The target is an RHS repeat domain-containing protein from Photobacterium, possibly a single domain of it.

Target sequence: MTHQYSYTPFGEIAQWDNAGIPVSYAYDANGQIQNMTTPQGSYSFNWNANGILTRQQTPDGLVLTNQYDALNRLTSRRYNQGAFSKDWQYAYSLSGLLEGITQDGVNQTFAYDASQPASQPASQRLA

Starting minibinder: MSREEILQEVMERLIEIFEENIDKLSPEELLEKLVEVWDEFTEELIRRASEGDDPSPRRAMAQDQIEIFVFIHILIRRLEERIEEEEEE

Predicted complex (target, then binder):
Amino acid sequence: MTHQYSYTPFGEIAQWDNAGIPVSYAYDANGQIQNMTTPQGSYSFNWNANGILTRQQTPDGLVLTNQYDALNRLTSRRYNQGAFSKDWQYAYSLSGLLEGITQDGVNQTFAYDASQPASQPASQRLA
Amino acid sequence: MSREEILQEVMERLIEIFEENIDKLSPEELLEKLVEVWDEFTEELIRRASEGDDPSPRRAMAQDQIEIFVFIHILIRRLEERIEEEEEE
């Protein structure tokens, strides 16, 4: 399978080669994406008062919801479609480091030592 | 590394996982693996959004979340279509 991409001036994928899918965007009054229309149908998006994405919905009824704390950090992500559901919870240290992810009740914690992992992996692709 | 370069690398990694697992996993199982890639970037996106008073990183982060979500959904639809085609034979 061969994959190629082009990007709009705004950094969105304009075309994906395995389908050549035409994509158009509608924006709310604040310039935030409200709808994205593909041949599969329309995806819709909701935003909170701070301009942060809270809900995404596919044309076939898959719903992603995001929750944020008072510091605008992602604390919950949930996917729902019919009876299918997946849930992620995110916990942060007082210093702002991600300390834990809980996926469907299974918790994974991250520990940081005194040296702090300057190159540590959650962002390693970016270095 | 620019935002566009980061997003491109995320998309390439999603494709790699898709191609490695298209014959092995159900759409639900593939969704879980693709979301794990998304989780790896969530920490970095949050970190970039919190490092300054500039609202541009928060808007760019939200656009990246949308593009990743839609791309994951497109990959899942591709696998579902492949399964349907194989079942028709």

Every structure and binding outcome here comes from computational prediction, and none was measured.

## Trial 1: D39E + R47Y

Both substitutions lay in the binder's second helix. The starting design had no reliably placed complex, so the contacts of Asp39 and Arg47 were unknown.

The modelled interface improved greatly, and this design became the running best. Glu39 formed a salt bridge with target Arg77, hydrogen-bonded to Tyr79 and Tyr90, and lay against Trp88. Binder Tyr47 met target Pro117. Glutamate's extra carbon may have brought the charge within reach of its partners, though neither substitution was tested alone.

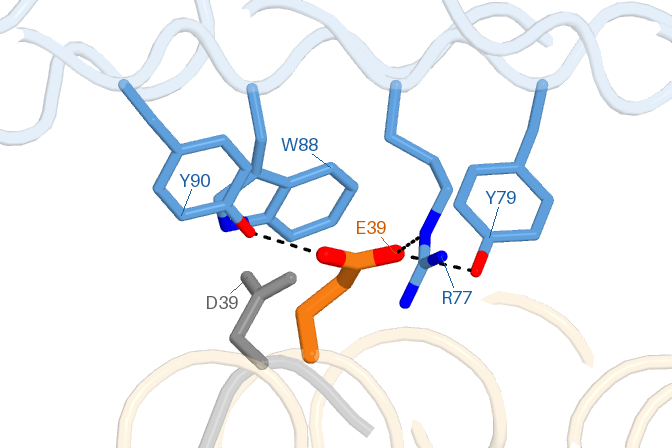
D39E beside target Arg77, Tyr79, Trp88 and Tyr90, with the old side chain gray, the new one orange and target residues blue. These views use one predicted model apiece and draw its polar contacts as dashes; a bond that most other predictions lack is treated as absent in the text.

## Trial 2: E44Q + F69Y

Binder Glu44 grazed target Ser123 and Gln124. Phe69, in the third helix, rested on the target's strand residues Gln56, Gln57, Thr58, Leu62 and Leu64.

Predicted binding was weaker. Gln44 had no lasting contact. Tyr69 kept the leucines and hydrogen-bonded to target Tyr79, but left Gln56 through Thr58. Its hydroxyl may have drawn the ring out of place.

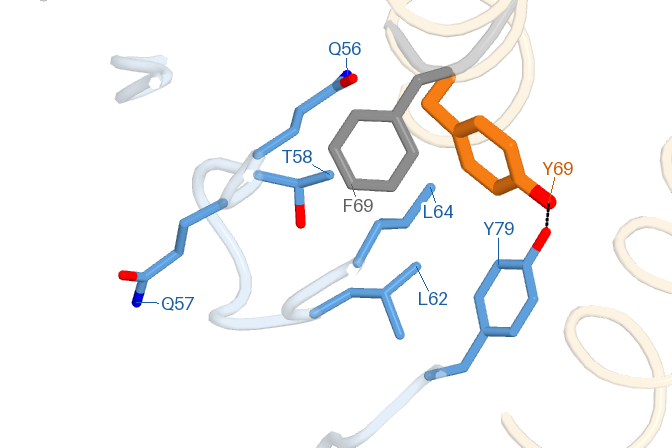
F69Y with target Gln56, Thr58, Leu62, Leu64 and Tyr79.

## Trial 3: E39K + S50A

Binder Glu39 held target Arg77, Tyr79 and Tyr90, while Ser50 touched Leu97.

The pair was predicted to destabilize the complex severely. The binder shifted, Lys39 retained only target Trp88, and Ala50 skimmed Gly96 and Leu97. A positive side chain probably suited Arg77's neighborhood poorly.

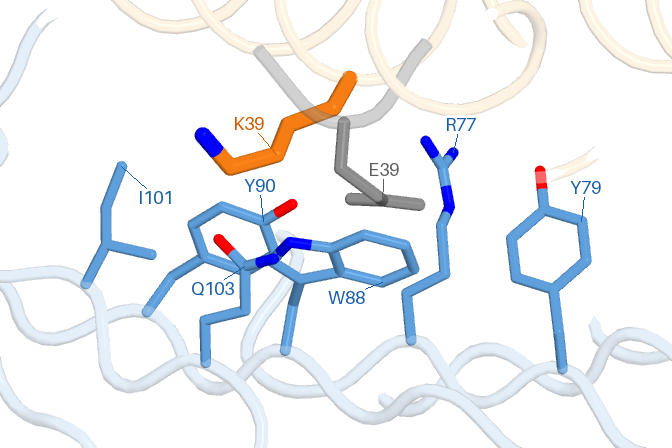
E39K near target Arg77, Tyr79, Trp88 and Tyr90.

## Trial 4: L31F + R78K

Binder Leu31 sat against target Leu62 and Phe84, whereas Arg78 had no regular partner.

This was a much poorer predicted binder. Lys78 also stayed free. Phe31 added target Tyr79, while binder Glu39 lost its packing on Arg77 and Tyr79, suggesting that the larger ring disturbed that cluster.

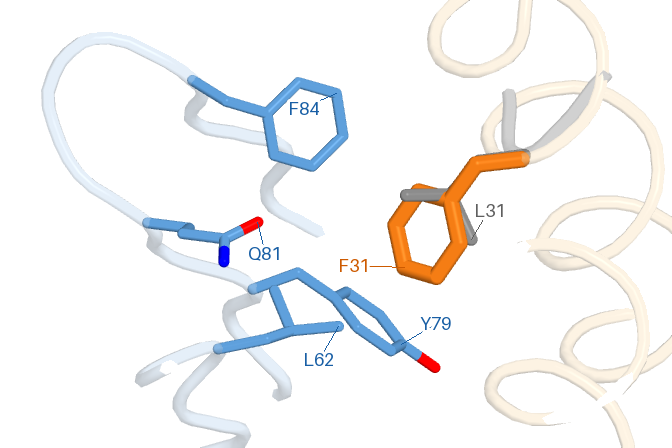
L31F among target Leu62, Tyr79 and Phe84.

## Trial 5: E28M + F69L

Binder Glu28 leaned on target Phe84, and Phe69 covered the patch from Gln56 to Leu64.

The modelled interface deteriorated sharply. Met28 added target Gln81, but Leu69 lost Gln57 and Leu62. Leucine may have been too small to replace a flat ring there.

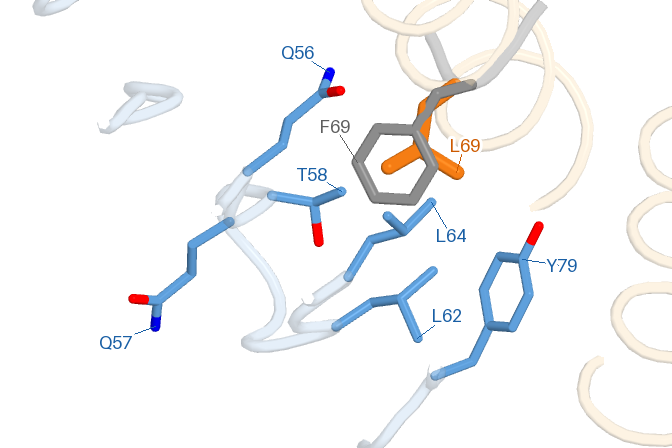
F69L over target Gln56, Gln57, Thr58, Leu62 and Leu64.

## Trial 6: E40F + A62L

Binder Glu40 brushed target Ser123 and Arg125, and Ala62 nestled against Trp47.

Together the substitutions were predicted to impair binding heavily. Phe40 lay on target Ser123 and Leu126, and Leu62 traded Trp47 for Ile52. The space beside Trp47 may have been too tight for leucine, although Phe40 could also have been responsible.

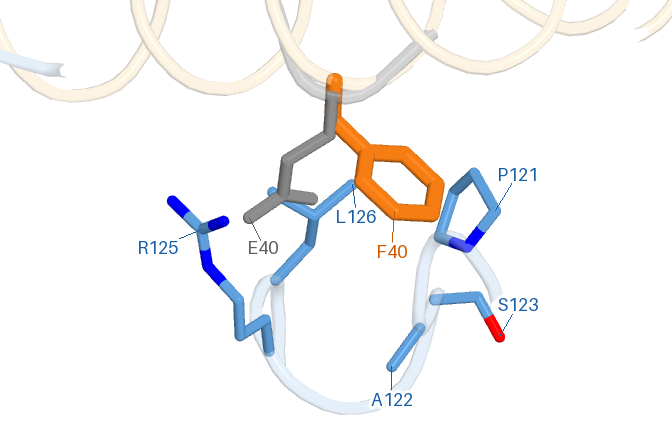
E40F near target Ser123, Arg125 and Leu126.

## Trial 7: E39T + I66V

Binder Glu39 centered the polar network around target Arg77. Ile66 contacted target Phe10, Phe45, Trp47 and Leu53.

Predicted binding was far weaker, and the binder moved. Thr39, short and uncharged, scarcely reached Arg77. Val66 kept Phe45 and Trp47 but exchanged the others for Ile33. Lost polar bonds, reduced hydrophobic bulk or both could explain the decline.

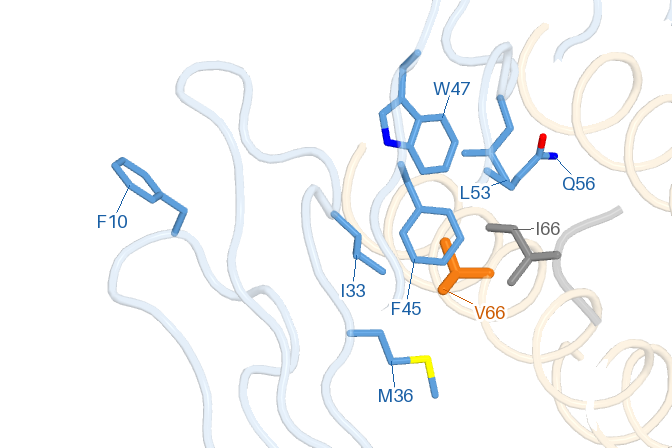
I66V with target Phe10, Ile33, Phe45, Trp47 and Leu53.

## Trial 8: V35I + T42I

In the binder's second helix, Val35 touched target Tyr79 and Trp88, and Thr42 touched Arg77.

The pair was predicted to stabilize the complex and was carried into the running best. Ile35 additionally reached target Phe84, while Ile42 stayed on Arg77. Further along, binder Ser50 gained a hydrogen bond to the backbone of target Leu98. The larger hydrophobic side chains plausibly seated the helix more snugly.

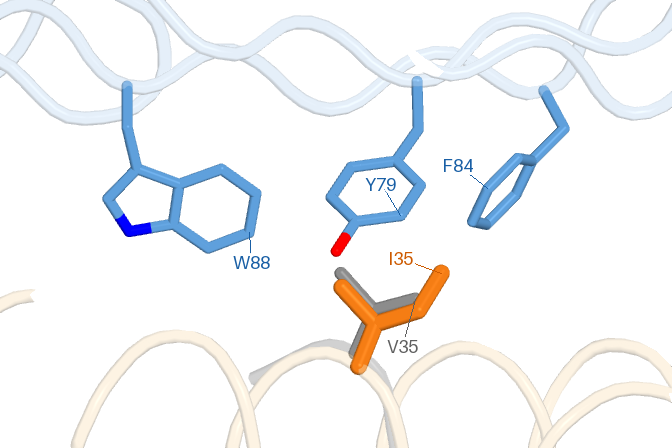
V35I against target Tyr79, Phe84 and Trp88.

## Trial 9: E40D + I46F

Binder Glu40 grazed target Ala122, and Ile46 fitted among Leu74, Tyr90, Tyr92 and Leu98.

Predicted binding was essentially unchanged, so the running best stood. The binder shifted, with Asp40 meeting target Ser123 and Phe46 keeping only Leu74. The contacts did not explain why this loss cost so little.

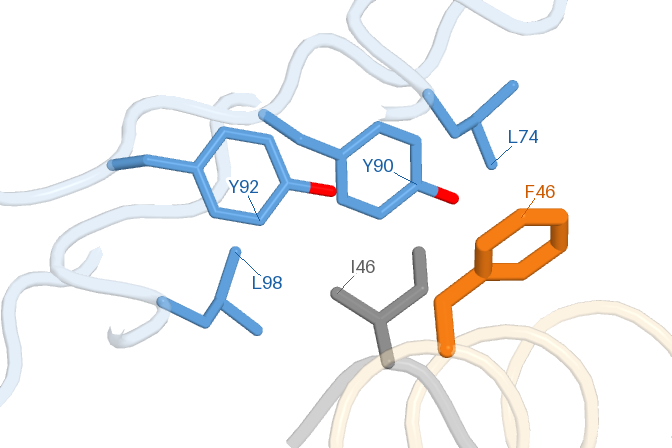
I46F among target Leu74, Tyr90, Tyr92 and Leu98.

## Trial 10: E67I + F71W

In the binder's third helix, Glu67 touched target Pro9, and Phe71 touched Ile13 and Trp16.

The modelled interface was about as good as before, and neither substitution was kept. Ile67 added target Phe10, while Trp71 moved onto Tyr7, Thr8 and Pro9. This end of the target seemed to accept alternative packing.

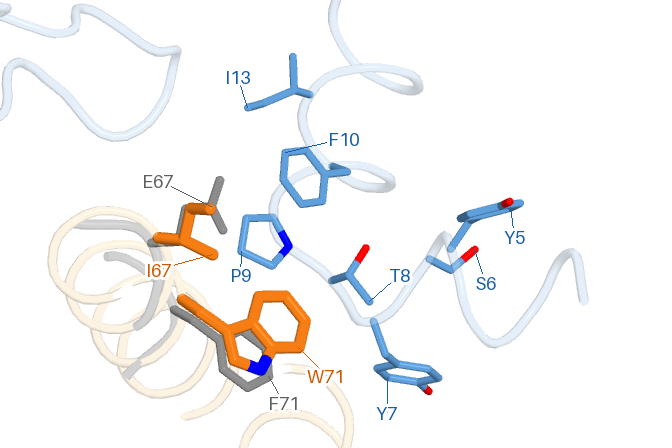
E67I + F71W near target Tyr7, Thr8, Pro9, Phe10 and Ile13.

## Trial 11: Q65R + F69M

Binder Gln65 lay on target Leu53 and hydrogen-bonded to Asn66 and Arg77. Phe69 occupied its usual patch, now including Tyr79.

A far poorer predicted binder resulted, in a shifted position. Arg65 hydrogen-bonded to target Tyr68 but brought positive charge close to Arg77. Met69 lost Gln57, Thr58 and Leu62. Repulsion and the missing ring may each have contributed.

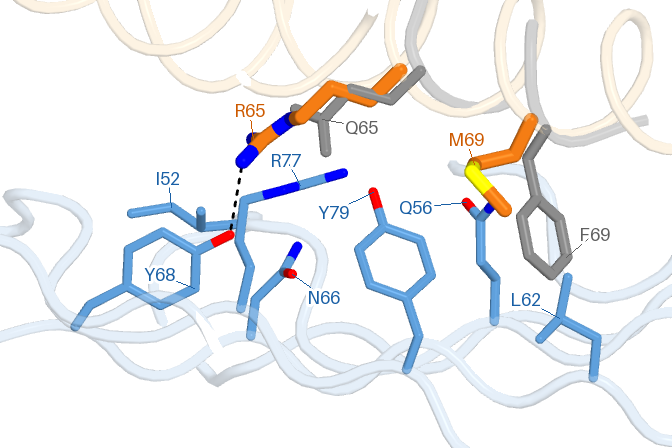
Q65R + F69M with target Gln56, Leu62, Asn66, Tyr68 and Arg77.

## Trial 12: M11L + E28K

Met11, in the binder's first helix, contacted target Ile13, and Glu28 contacted Phe84.

Predicted binding held level, leaving the running best in place. Leu11 added target Glu12. Lys28 still lay on Phe84, suggesting that this contact depended on the side chain's carbons more than its charge.

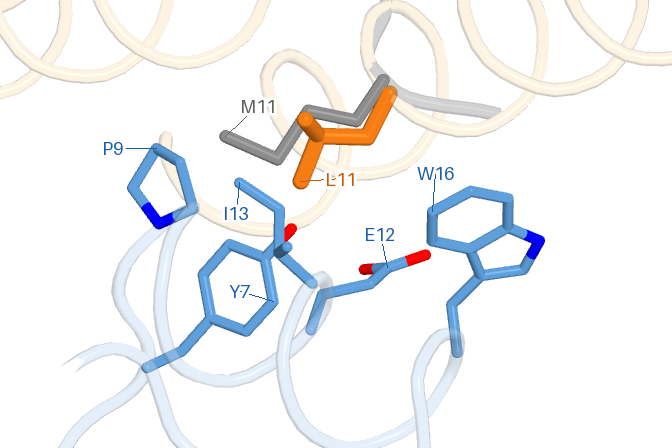
M11L beside target Glu12 and Ile13.

## Trial 13: W38F + S50Q

Binder Trp38 only skimmed target Arg77 and Tyr79. Ser50 touched Leu97 and Leu98 and hydrogen-bonded to the latter's backbone.

These substitutions were predicted to improve binding, and both joined the running best. Phe38 settled on target Leu64. Gln50 preserved serine's contacts and added a hydrogen bond to Tyr112. A smaller ring that fitted better and a polar side chain with longer reach may both have helped.

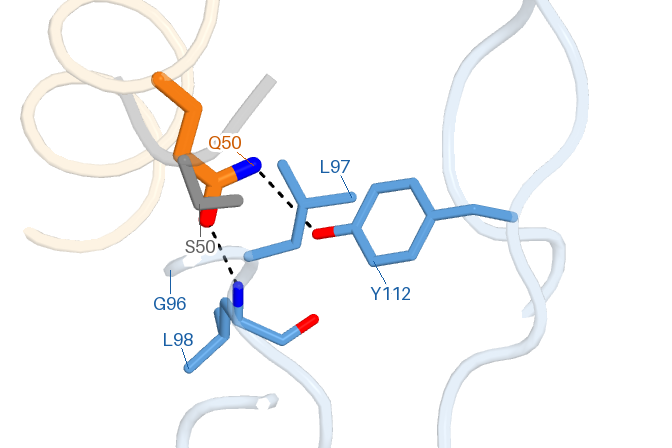
S50Q with target Leu97, Leu98 and Tyr112.

## Trial 14: R13Q + E40D

Binder Arg13 brushed target Leu126, and Glu40 had no persistent contact.

The modelled interface neither improved nor deteriorated appreciably, and the running best remained. Gln13 found no partner, and Asp40 just reached target Arg125. Both positions appeared peripheral.

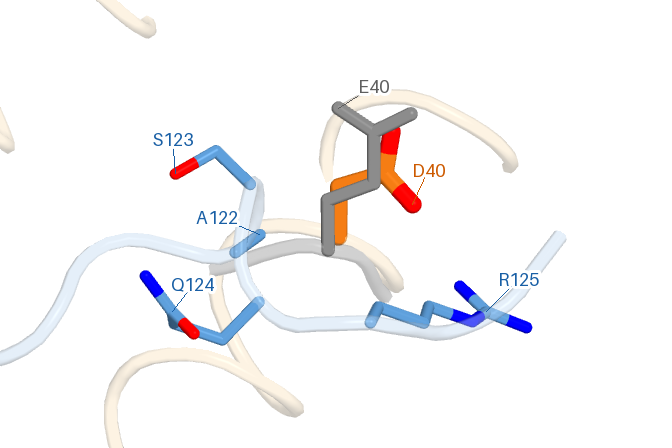
E40D near target Ser123 and Arg125.

## Trial 15: Q8E + E40D

Neither Gln8 nor Glu40 of the binder consistently touched the target.

Predicted binding stayed much the same, and the pair was dropped. Glu8 grazed target Tyr5 and Asp40 grazed Arg125, contacts probably too marginal to matter.

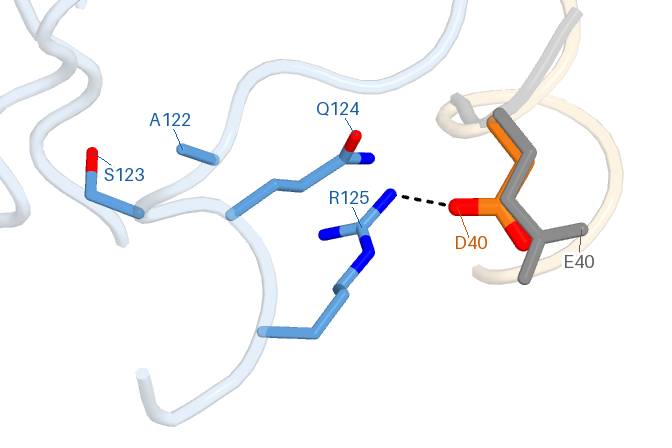
E40D alongside target Ala122, Ser123, Gln124 and Arg125.

## Trial 16: L7F + E43V

Binder Leu7 lacked a regular partner, while Glu43 lay on target Ile101 and hydrogen-bonded to Ser123.

This was a comparable predicted binder and did not replace the running best. The binder shifted, Phe7 met target Pro9, and Val43 made only faint contacts, including Ile101. The lost hydrogen bond was apparently dispensable or compensated.

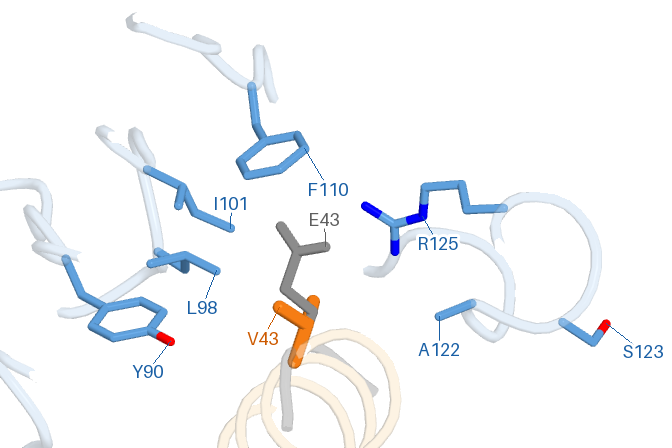
E43V near target Tyr90, Leu98, Ile101 and Ser123.

## The final design

The best design came from trial 13 and combined V35I + W38F + D39E + T42I + R47Y + S50Q. It had a confidently modelled interface and far stronger predicted binding than the start.

Final sequence: MSREEILQEVMERLIEIFEENIDKLSPEELLEKLIEVFEEFIEELIYRAQEGDDPSPRRAMAQDQIEIFVFIHILIRRLEERIEEEEEE

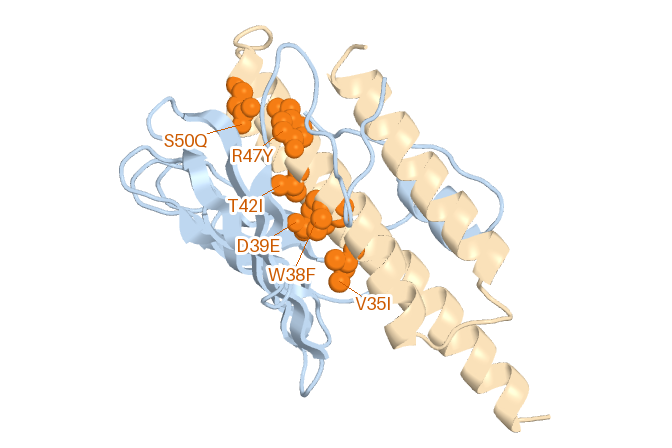
The final complex, with the target pale blue, the binder pale orange and substituted side chains as orange spheres.

## What the target wants

The predictions favored a binder whose second and third helices covered the target's strands, although paired substitutions left individual contributions uncertain. The second helix did best with glutamate at 39, facing target Arg77, Tyr79 and Tyr90. Around it were hydrophobic Leu31, Ile35, Phe38 and Ile42, with Gln50 hydrogen-bonding to target Leu98 and Tyr112. The third helix did best with small Ala62 against target Trp47, Ile66 against Phe45 and Trp47, and Phe69 across Thr58, Leu62 and Leu64.

The predictions argued against positive charge near target Arg77, shorter side chains at binder positions 39 or 66, extra bulk at 31 or 62, and tyrosine, leucine or methionine at 69. The first-helix substitutions and aspartate at 40 made little predicted difference.